The target was a WYL domain-containing protein from Bacteroidales, and the sequence used may represent just one of its domains. The binding site centred on a loop, with neighbouring strands, a helix and the start of the chain around it.

Target sequence: MPLRRIVIKCTGEQPQYLRALPLHYSQEETEQHDGWSLFGYYLAPTNEFYRKILAPREFMEIVSPEEVRQEYAAILEKMLGQHR

Starting minibinder, 93 residues long: LGERVDELIRRNRELTRENVREARELVRGVEQRRTVEEMDRVWDEFRDTALEVREAAKRGDSPRARRLLREAIELNLRLRRILRRAAEAAAAQ

Modelled complex:
């Protein structure tokens, strides 16, 4: 599985948590705003990665690349269908 | 019989900051799959250990927090060795 440059938007308390303990050693806060931040990563988007993004629920969003964003969206869609 | 918890926290933070800085510089050009997989595994273990430190601190369990901090420092030192080896290999090419 190839390494990808991944951008994640974080809101709520997640930026504070990520600054204190990065999700991955490649983590870089690329934009810092009031109430939200963008964090960049260079890693393989494995199921372990998606598990880490899922834990903070709606407070983390995969912004790019599109295929990683859509792969995560497919996971969420299946989970939603199971709960309806 | 052991370092103070605040000294261990400081040392762990400094090692973590150094490793993150060095990894950021390195991973832009690294294609060594086995090395990256090892780095990811060590980082994941370090992060899990650091979260356990947070939980032990919330409970006031200083002996457990100290033990976990020593483990986190050892994981950071392991990560540093992997990073240094990878950087040496890249420079030799």
């Amino acid at each position: 599985m190839p390494l990808r440059r991944i951008v994640i938007k974080c809101t709520g308390e997640q930026p504070q948590y990520l600054r204190a303990l990065p999700l991955h050693y490649s983590q870089e806060e690329t934009e810092q705003h009031d109430g939200w931040s963008l964090f960049g990563y260079y890693l393989a988007p494995t199921n372990e990665f998606y598990r880490k993004i899922l834990a903070p629920r709606e407070f983390m969003e995969i912004v790019s690349p599109e295929e990683v964003r859509q792969e995560y969206a497919a996971i969420l869609e299946k989970m939603l269908g199971q709960h309806r | 019989l052991g370092e103070r918890v605040d000294e261990l926290i400081r040392r762990n933070r400094e090692l973590t900051r150094e490793n993150v800085r060095e990894a950021r510089e390195l991973v832009r050009g690294v294609e060594q799959r086995r090395t990256v997989e090892e780095m990811d595994r060590v980082w994941d273990e370090f992060r899990d250990t650091a979260l356990e430190v947070r939980e032990a601190a919330k409970r006031g369990d200083s002996p457990r927090a100290r033990r976990l901090l020593r483990e986190a420092i050892e994981l950071n030192l392991r990560l540093r060795r992997i990073l240094r080896r990878a950087a040496e290999a890249a420079a030799a090419q």

The central loop ran from target Leu21 to Gln27. In the starting design, the binder's second helix lay along it, presenting Asp40, Trp43 and Arg47, while the first helix reached target Tyr25, Glu28 and Tyr42. All structures and binding effects described here were predicted by computer, and none was measured in a laboratory. Each variant was made from the running best and compared with it.

## Variant 1: D40F and A50P

Together, D40F and A50P were predicted to be strongly deleterious, so the starting design stayed. In the binder's second helix, Asp40 had hydrogen-bonded to target His24 and Tyr25, and Ala50 had rested against target Leu21. The variant could not be placed reliably on the target. A phenylalanine side chain cannot make those hydrogen bonds, and proline tends to break helices, so either swap could have been responsible.

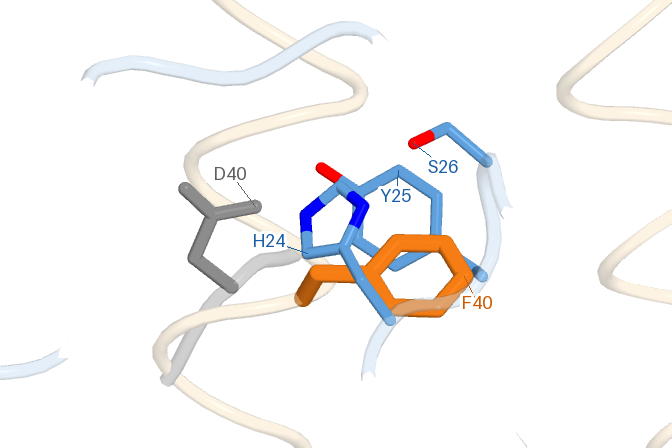
D40F overlaid on the earlier pose, with the old side chain gray, the new one orange, and target His24, Tyr25 and Ser26 blue. Only one of the repeated predictions is pictured each time, with dashes for its possible hydrogen bonds; a bond that most other predictions lack is treated as absent in the text.

## Variant 2: A90L

The A90L swap was predicted to be beneficial and gave a new running best. Position 90 sat in the binder's third helix, where neither alanine nor leucine made lasting contact with the target. Elsewhere, binder Arg24 lost its contact and salt bridge with target Glu28. The contacts did not explain the gain.

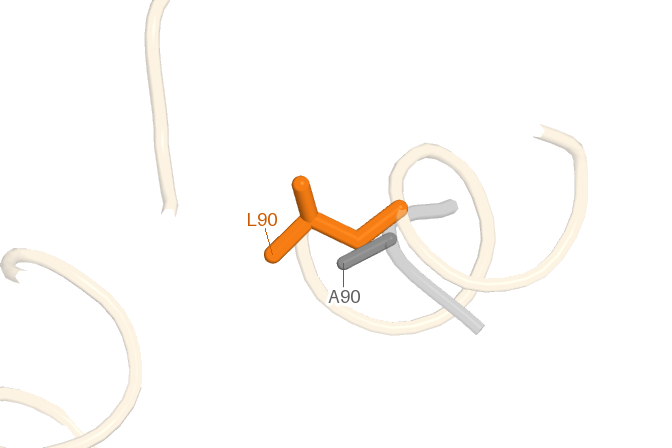
A90L, with no target residue close enough to draw.

## Variant 3: R47Y

R47Y was predicted to be highly deleterious and was dropped. From the second helix, binder Arg47 had stretched across target Leu21 and Leu23 and hydrogen-bonded to the backbone of target Pro22. With tyrosine there, no dependable binding arrangement emerged. A rigid aromatic ring probably fitted poorly where the flexible arginine had followed the loop.

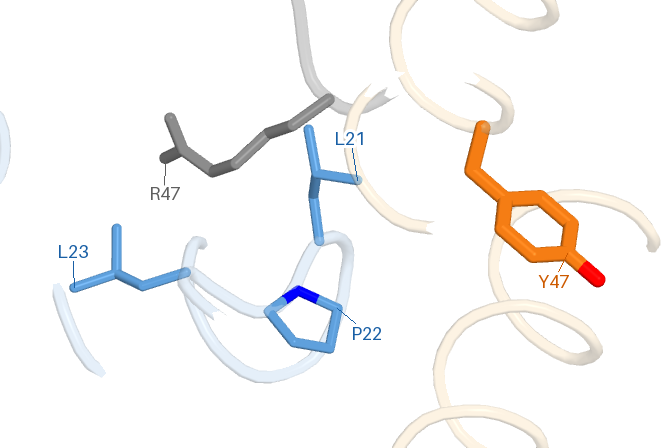
R47Y overlaid on the earlier pose, beside target Leu21, Pro22 and Leu23.

## Variant 4: V20Q and V27I

The prediction for V20Q with V27I was beneficial, and both first-helix swaps were carried forward. Binder Val20 had touched target Tyr25; glutamine kept that contact, added a hydrogen bond to the same residue's backbone and reached target Pro22. Binder Ile27 retained valine's contacts with target Tyr25 and Tyr42 and, being one carbon larger, also met target Leu3. The new hydrogen bond, the fuller hydrophobic packing or both may have helped.

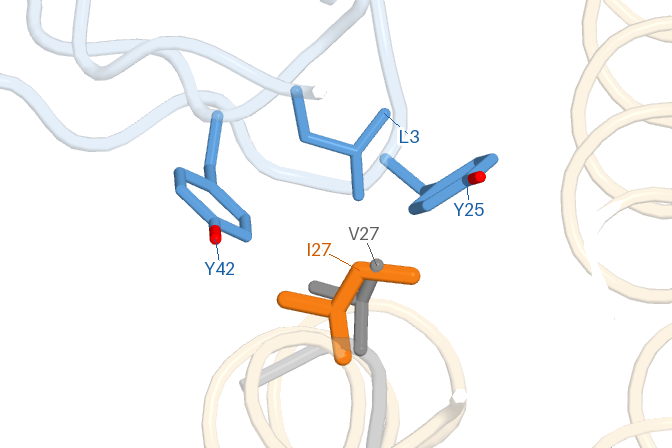
V27I among target Leu3, Tyr25 and Tyr42.

## Variant 5: E71R

E71R was predicted to be neutral and was not kept. Neither residue engaged the target steadily from this spot in the binder's third helix, which probably explained why even a charge reversal mattered little.

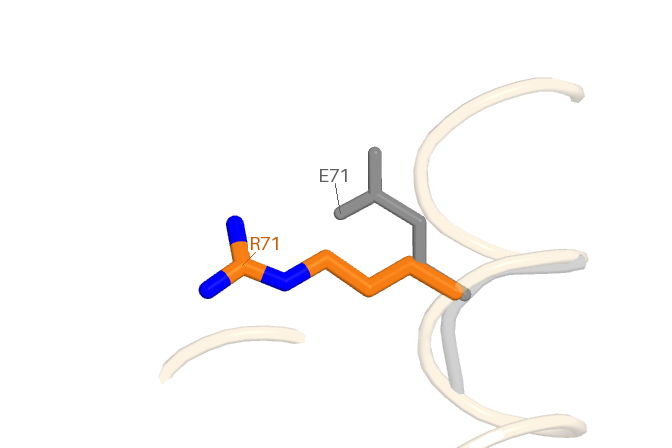
E71R, with no target residue near enough to show.

## Variant 6: N12V, E25R, L26I and N76Q

As a group, N12V, E25R, L26I and N76Q were predicted to be beneficial, and all four entered the running best. The first three lay in the binder's first helix and the last in its third. None held a persistent target contact before or after. An effect on the binder's own fold was possible, but the contacts offered no explanation, and no single swap could be credited.

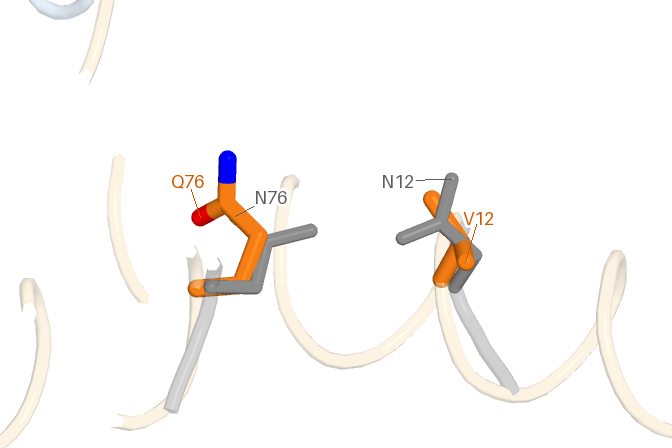
N12V and N76Q, with no target residue within drawing range.

## Variant 7: I27L and A50S

Pairing I27L with A50S had a neutral predicted effect, leaving the running best unchanged. Binder Leu27 met target Leu3, Tyr25 and Tyr42 just as isoleucine had, and binder Ser50 took over alanine's contact with target Leu21. Both positions seemed to accept a replacement of similar size.

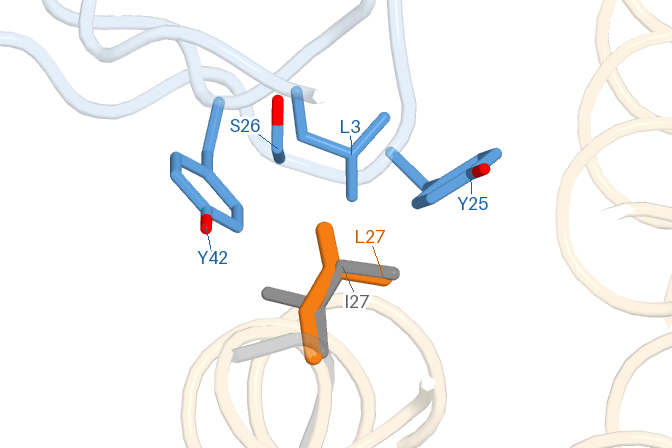
I27L with target Leu3, Tyr25, Ser26 and Tyr42.

## Variant 8: R24H, R33I, W43I and R47F

The combination of R24H, R33I, W43I and R47F was predicted to be severely deleterious and was discarded. Each original binder residue had hydrogen-bonded to the target's backbone: Arg24 to Gln27, Arg33 to Met1, and both Trp43 and Arg47 to Pro22. The tryptophan had also covered target Pro22, His24 and Tyr25. The variant yielded no trustworthy complex. Losing that broad ring and again placing an aromatic residue at binder position 47 were plausible causes, though neither was isolated here.

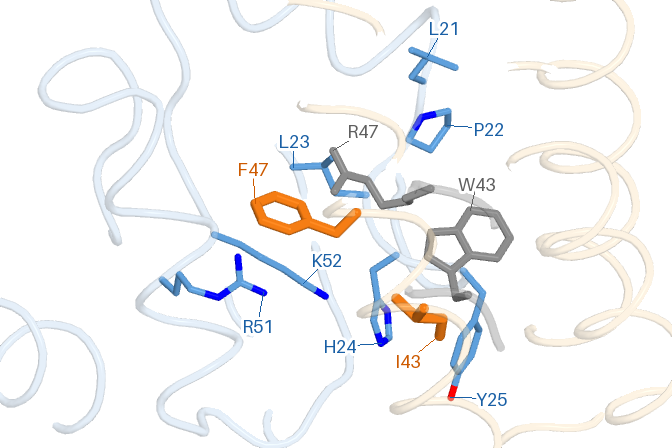
W43I and R47F beside target Leu21 through Tyr25, Arg51 and Lys52.

## Variant 9: R28E and R33Y

R28E and R33Y were jointly predicted to be neutral and were not adopted. In the first helix, binder Arg28 had sat near the like-charged target Arg5; glutamate formed a salt bridge instead and still touched target Tyr42. However, binder Tyr33 lost arginine's hydrogen bond to target Met1 and only grazed the surface, while binder Ile27 lost target Leu3. The gain and losses may have cancelled.

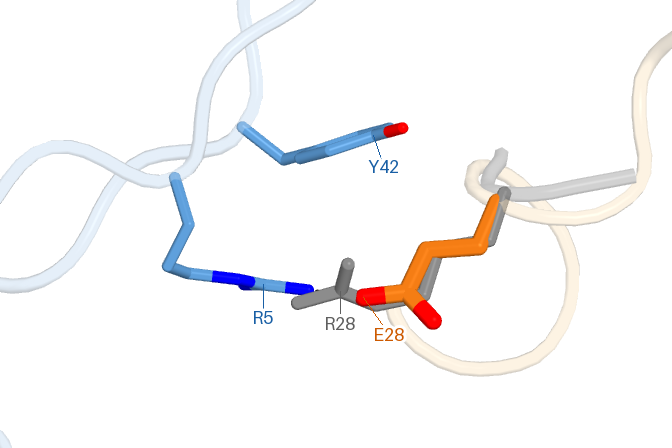
R28E next to target Arg5 and Tyr42.

## Variant 10: Q20Y

On its own, Q20Y was predicted to be strongly deleterious, so glutamine stayed. Binder Tyr20 spread over target Tyr25, Ser26 and Gln27, trading glutamine's hydrogen bond to the Tyr25 backbone for one to the Gln27 backbone. Binder Arg24 lost its own bond to that backbone. The bulky ring may have displaced its neighbour, a reminder that touching more of a target need not improve the fit.

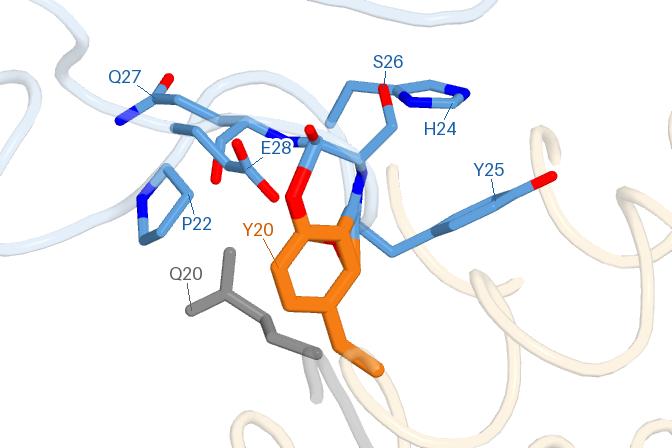
Q20Y with target Pro22 and His24 through Glu28.

## Variant 11: R28K, M39L, R47K and L51E

A deleterious effect was predicted for R28K, M39L, R47K and L51E, and the set was left behind. Binder Lys28 and Leu39 preserved contacts with target Tyr42 and Tyr25, respectively. Binder Lys47 still lay on target Leu21 and Leu23, but lacked arginine's backbone hydrogen bond and approached the like-charged target Lys52. Binder Glu51 put a charge against the hydrophobic target Leu21, and binder Ile27 lost target Leu3. Any of these could have contributed.

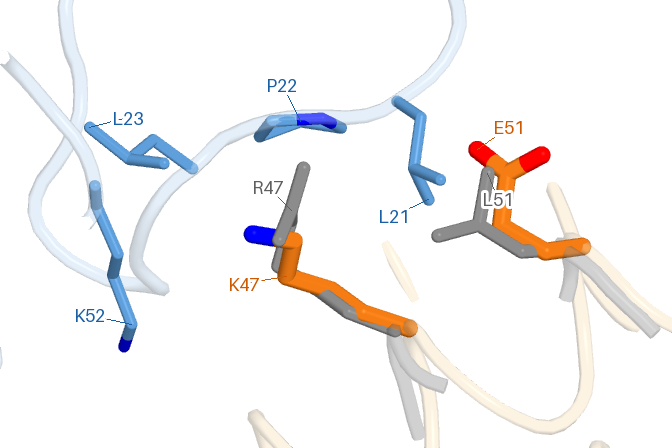
R47K and L51E near target Leu21, Pro22, Leu23 and Lys52.

## Variant 12: A89E

The prediction for A89E was neutral, and the running best stood. This third-helix position of the binder had no stable target contact with either side chain. Binder Phe46 picked up a contact with target Leu21, without evident benefit.

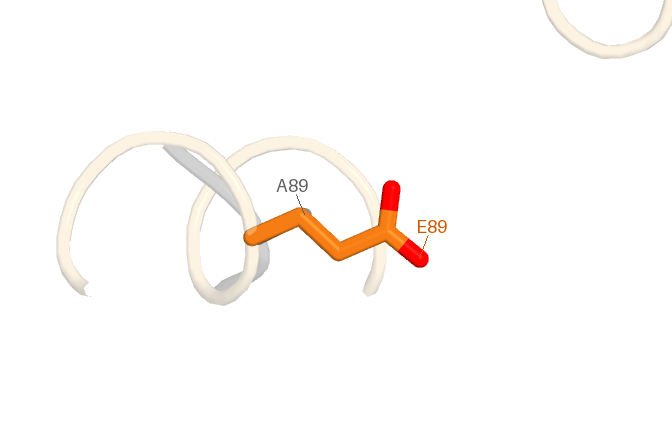
A89E, with no target residue close enough to appear.

## Variant 13: V36F and M39V

V36F with M39V was predicted to be highly deleterious, and neither second-helix swap was retained. Binder Val36 had nestled against target Leu3, whereas phenylalanine found no steady partner. Binder Ile27 lost that leucine too, and binder Arg28 no longer sat near target Arg5. Binder Val39 still touched target Tyr25, as methionine had. The ring may have been too large for its niche, although the shorter, branched residue at position 39 could also have hurt.

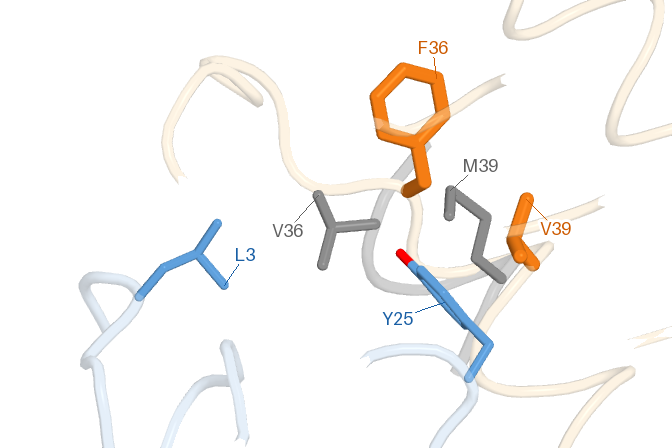
V36F and M39V with target Leu3 and Tyr25.

## Variant 14: A23P, R24F, R28N and L51F

The swaps A23P, R24F, R28N and L51F were predicted to be severely deleterious together and were set aside. The binder shifted on the target. Its residue 23 moved from target Tyr25 to Tyr42, its Phe24 lost arginine's hold on target Ser26, Gln27 and Glu28, and its Asn28 disengaged. Binder Phe51 only brushed target Leu21, while binder Gln20 and Ala50 lost their contacts. Proline may have distorted the first helix, but its effect could not be separated from the others.

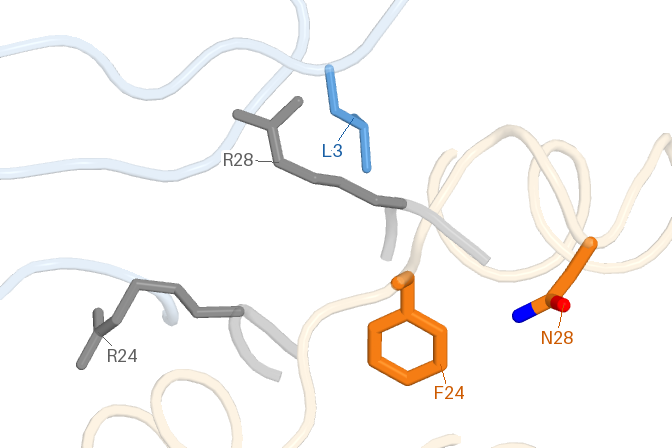
R24F and R28N near target Leu3, with the old binder overlaid on the new pose.

## Variant 15: Q20N

Q20N was predicted to be neutral and was not carried forward. The shorter amide still touched target Tyr25 but no longer bonded to its backbone. Meanwhile, binder Trp43 gained target Leu23 and binder Ile27 lost target Leu3. The hydrogen bond from position 20 therefore appeared dispensable.

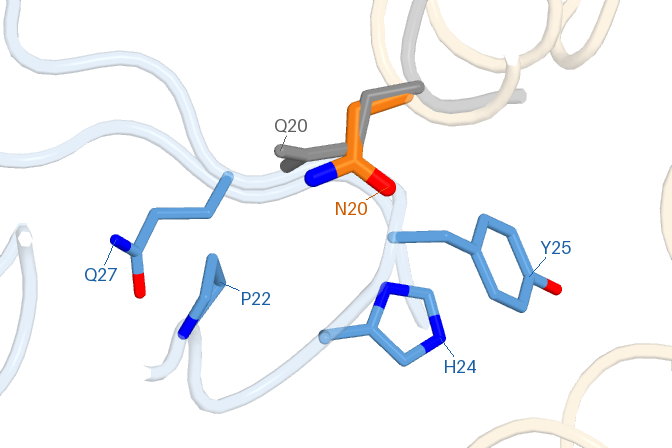
Q20N beside target Pro22, His24, Tyr25 and Gln27.

## Variant 16: A23R and W43D

A strongly deleterious effect was predicted for A23R with W43D, so both were dropped. Binder Ala23 had sat against target Tyr25, and binder Trp43 had spanned target Pro22, His24 and Tyr25. After the swaps, the binder's placement was uncertain. Arginine may have crowded a space suited to alanine, while the small, charged aspartate could hardly replace tryptophan's broad surface.

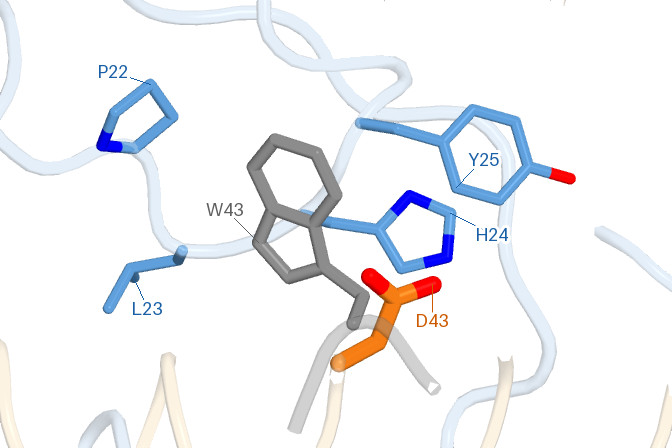
W43D facing target Pro22, Leu23, His24 and Tyr25.

## Variant 17: Q20V, R24H, R33L and R47V

Taken together, Q20V, R24H, R33L and R47V were predicted to be neutral and were not kept. Binder Val20 only skimmed target Tyr25, binder Leu33 let go of target Met1, and binder Ile27 lost target Leu3. Binder Val47 retained only target Leu21. Binder His24, however, kept arginine's contacts and added a hydrogen bond to the backbone of target Tyr25, perhaps compensating. Arginine was thus not essential at position 47 in this setting, suggesting that the trouble with R47Y lay in the ring.

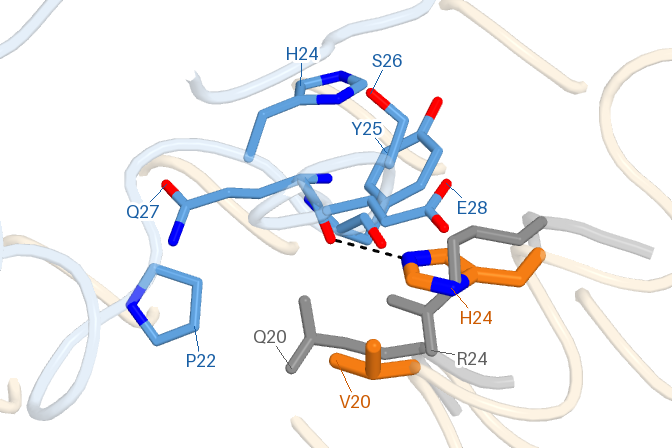
R24H and Q20V with target Pro22 and His24 through Glu28.

## The overall best and what the target favored

Variant 6 was the overall best, carrying N12V, V20Q, E25R, L26I, V27I, N76Q and A90L. Together these swaps were predicted to be strongly beneficial relative to the start, and the interface was modelled with confidence.

Final sequence: LGERVDELIRRVRELTRENQREARRIIRGVEQRRTVEEMDRVWDEFRDTALEVREAAKRGDSPRARRLLREAIELQLRLRRILRRAAEALAAQ

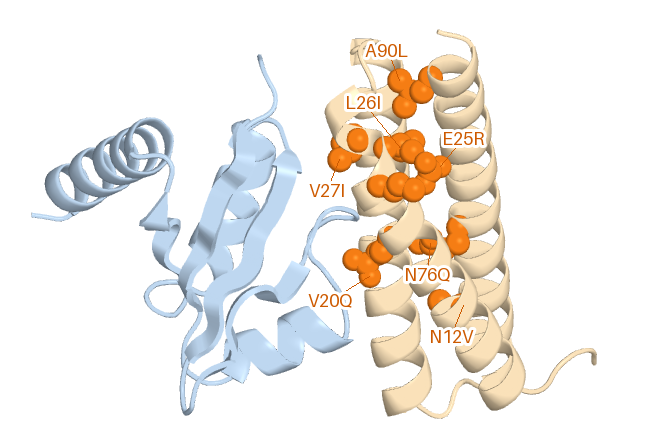
The final complex, with the target pale blue, the binder pale orange and side chains that differ from the start as orange spheres.

The predictions favored a binder that surrounded target Tyr25 and followed its loop. The binder's central positions were a small Ala23, a hydrophobic Met39, a hydrogen-bonding Asp40 and a broad aromatic Trp43, although none was changed alone. On one flank, binder Val36 met target Leu3, and isoleucine or leucine at position 27 bridged target Leu3, Tyr25 and Tyr42. On the other, a small residue at binder position 50 and Leu51 covered target Leu21, while binder Asp44 paired with target Lys52.

Along the loop, the predictions accepted glutamine or asparagine at binder position 20 and a hydrogen-bond donor, arginine or histidine, at 24. Arginine suited position 47, and valine was tolerated there and at 20 alongside other swaps. They disfavored tyrosine at either position and, less certainly because the swaps came in groups, helical prolines, a bulky residue at 36 and the loss of Asp40 or Trp43. An added salt bridge did not guarantee a predicted gain, whereas some gains came from positions with no steady target contact.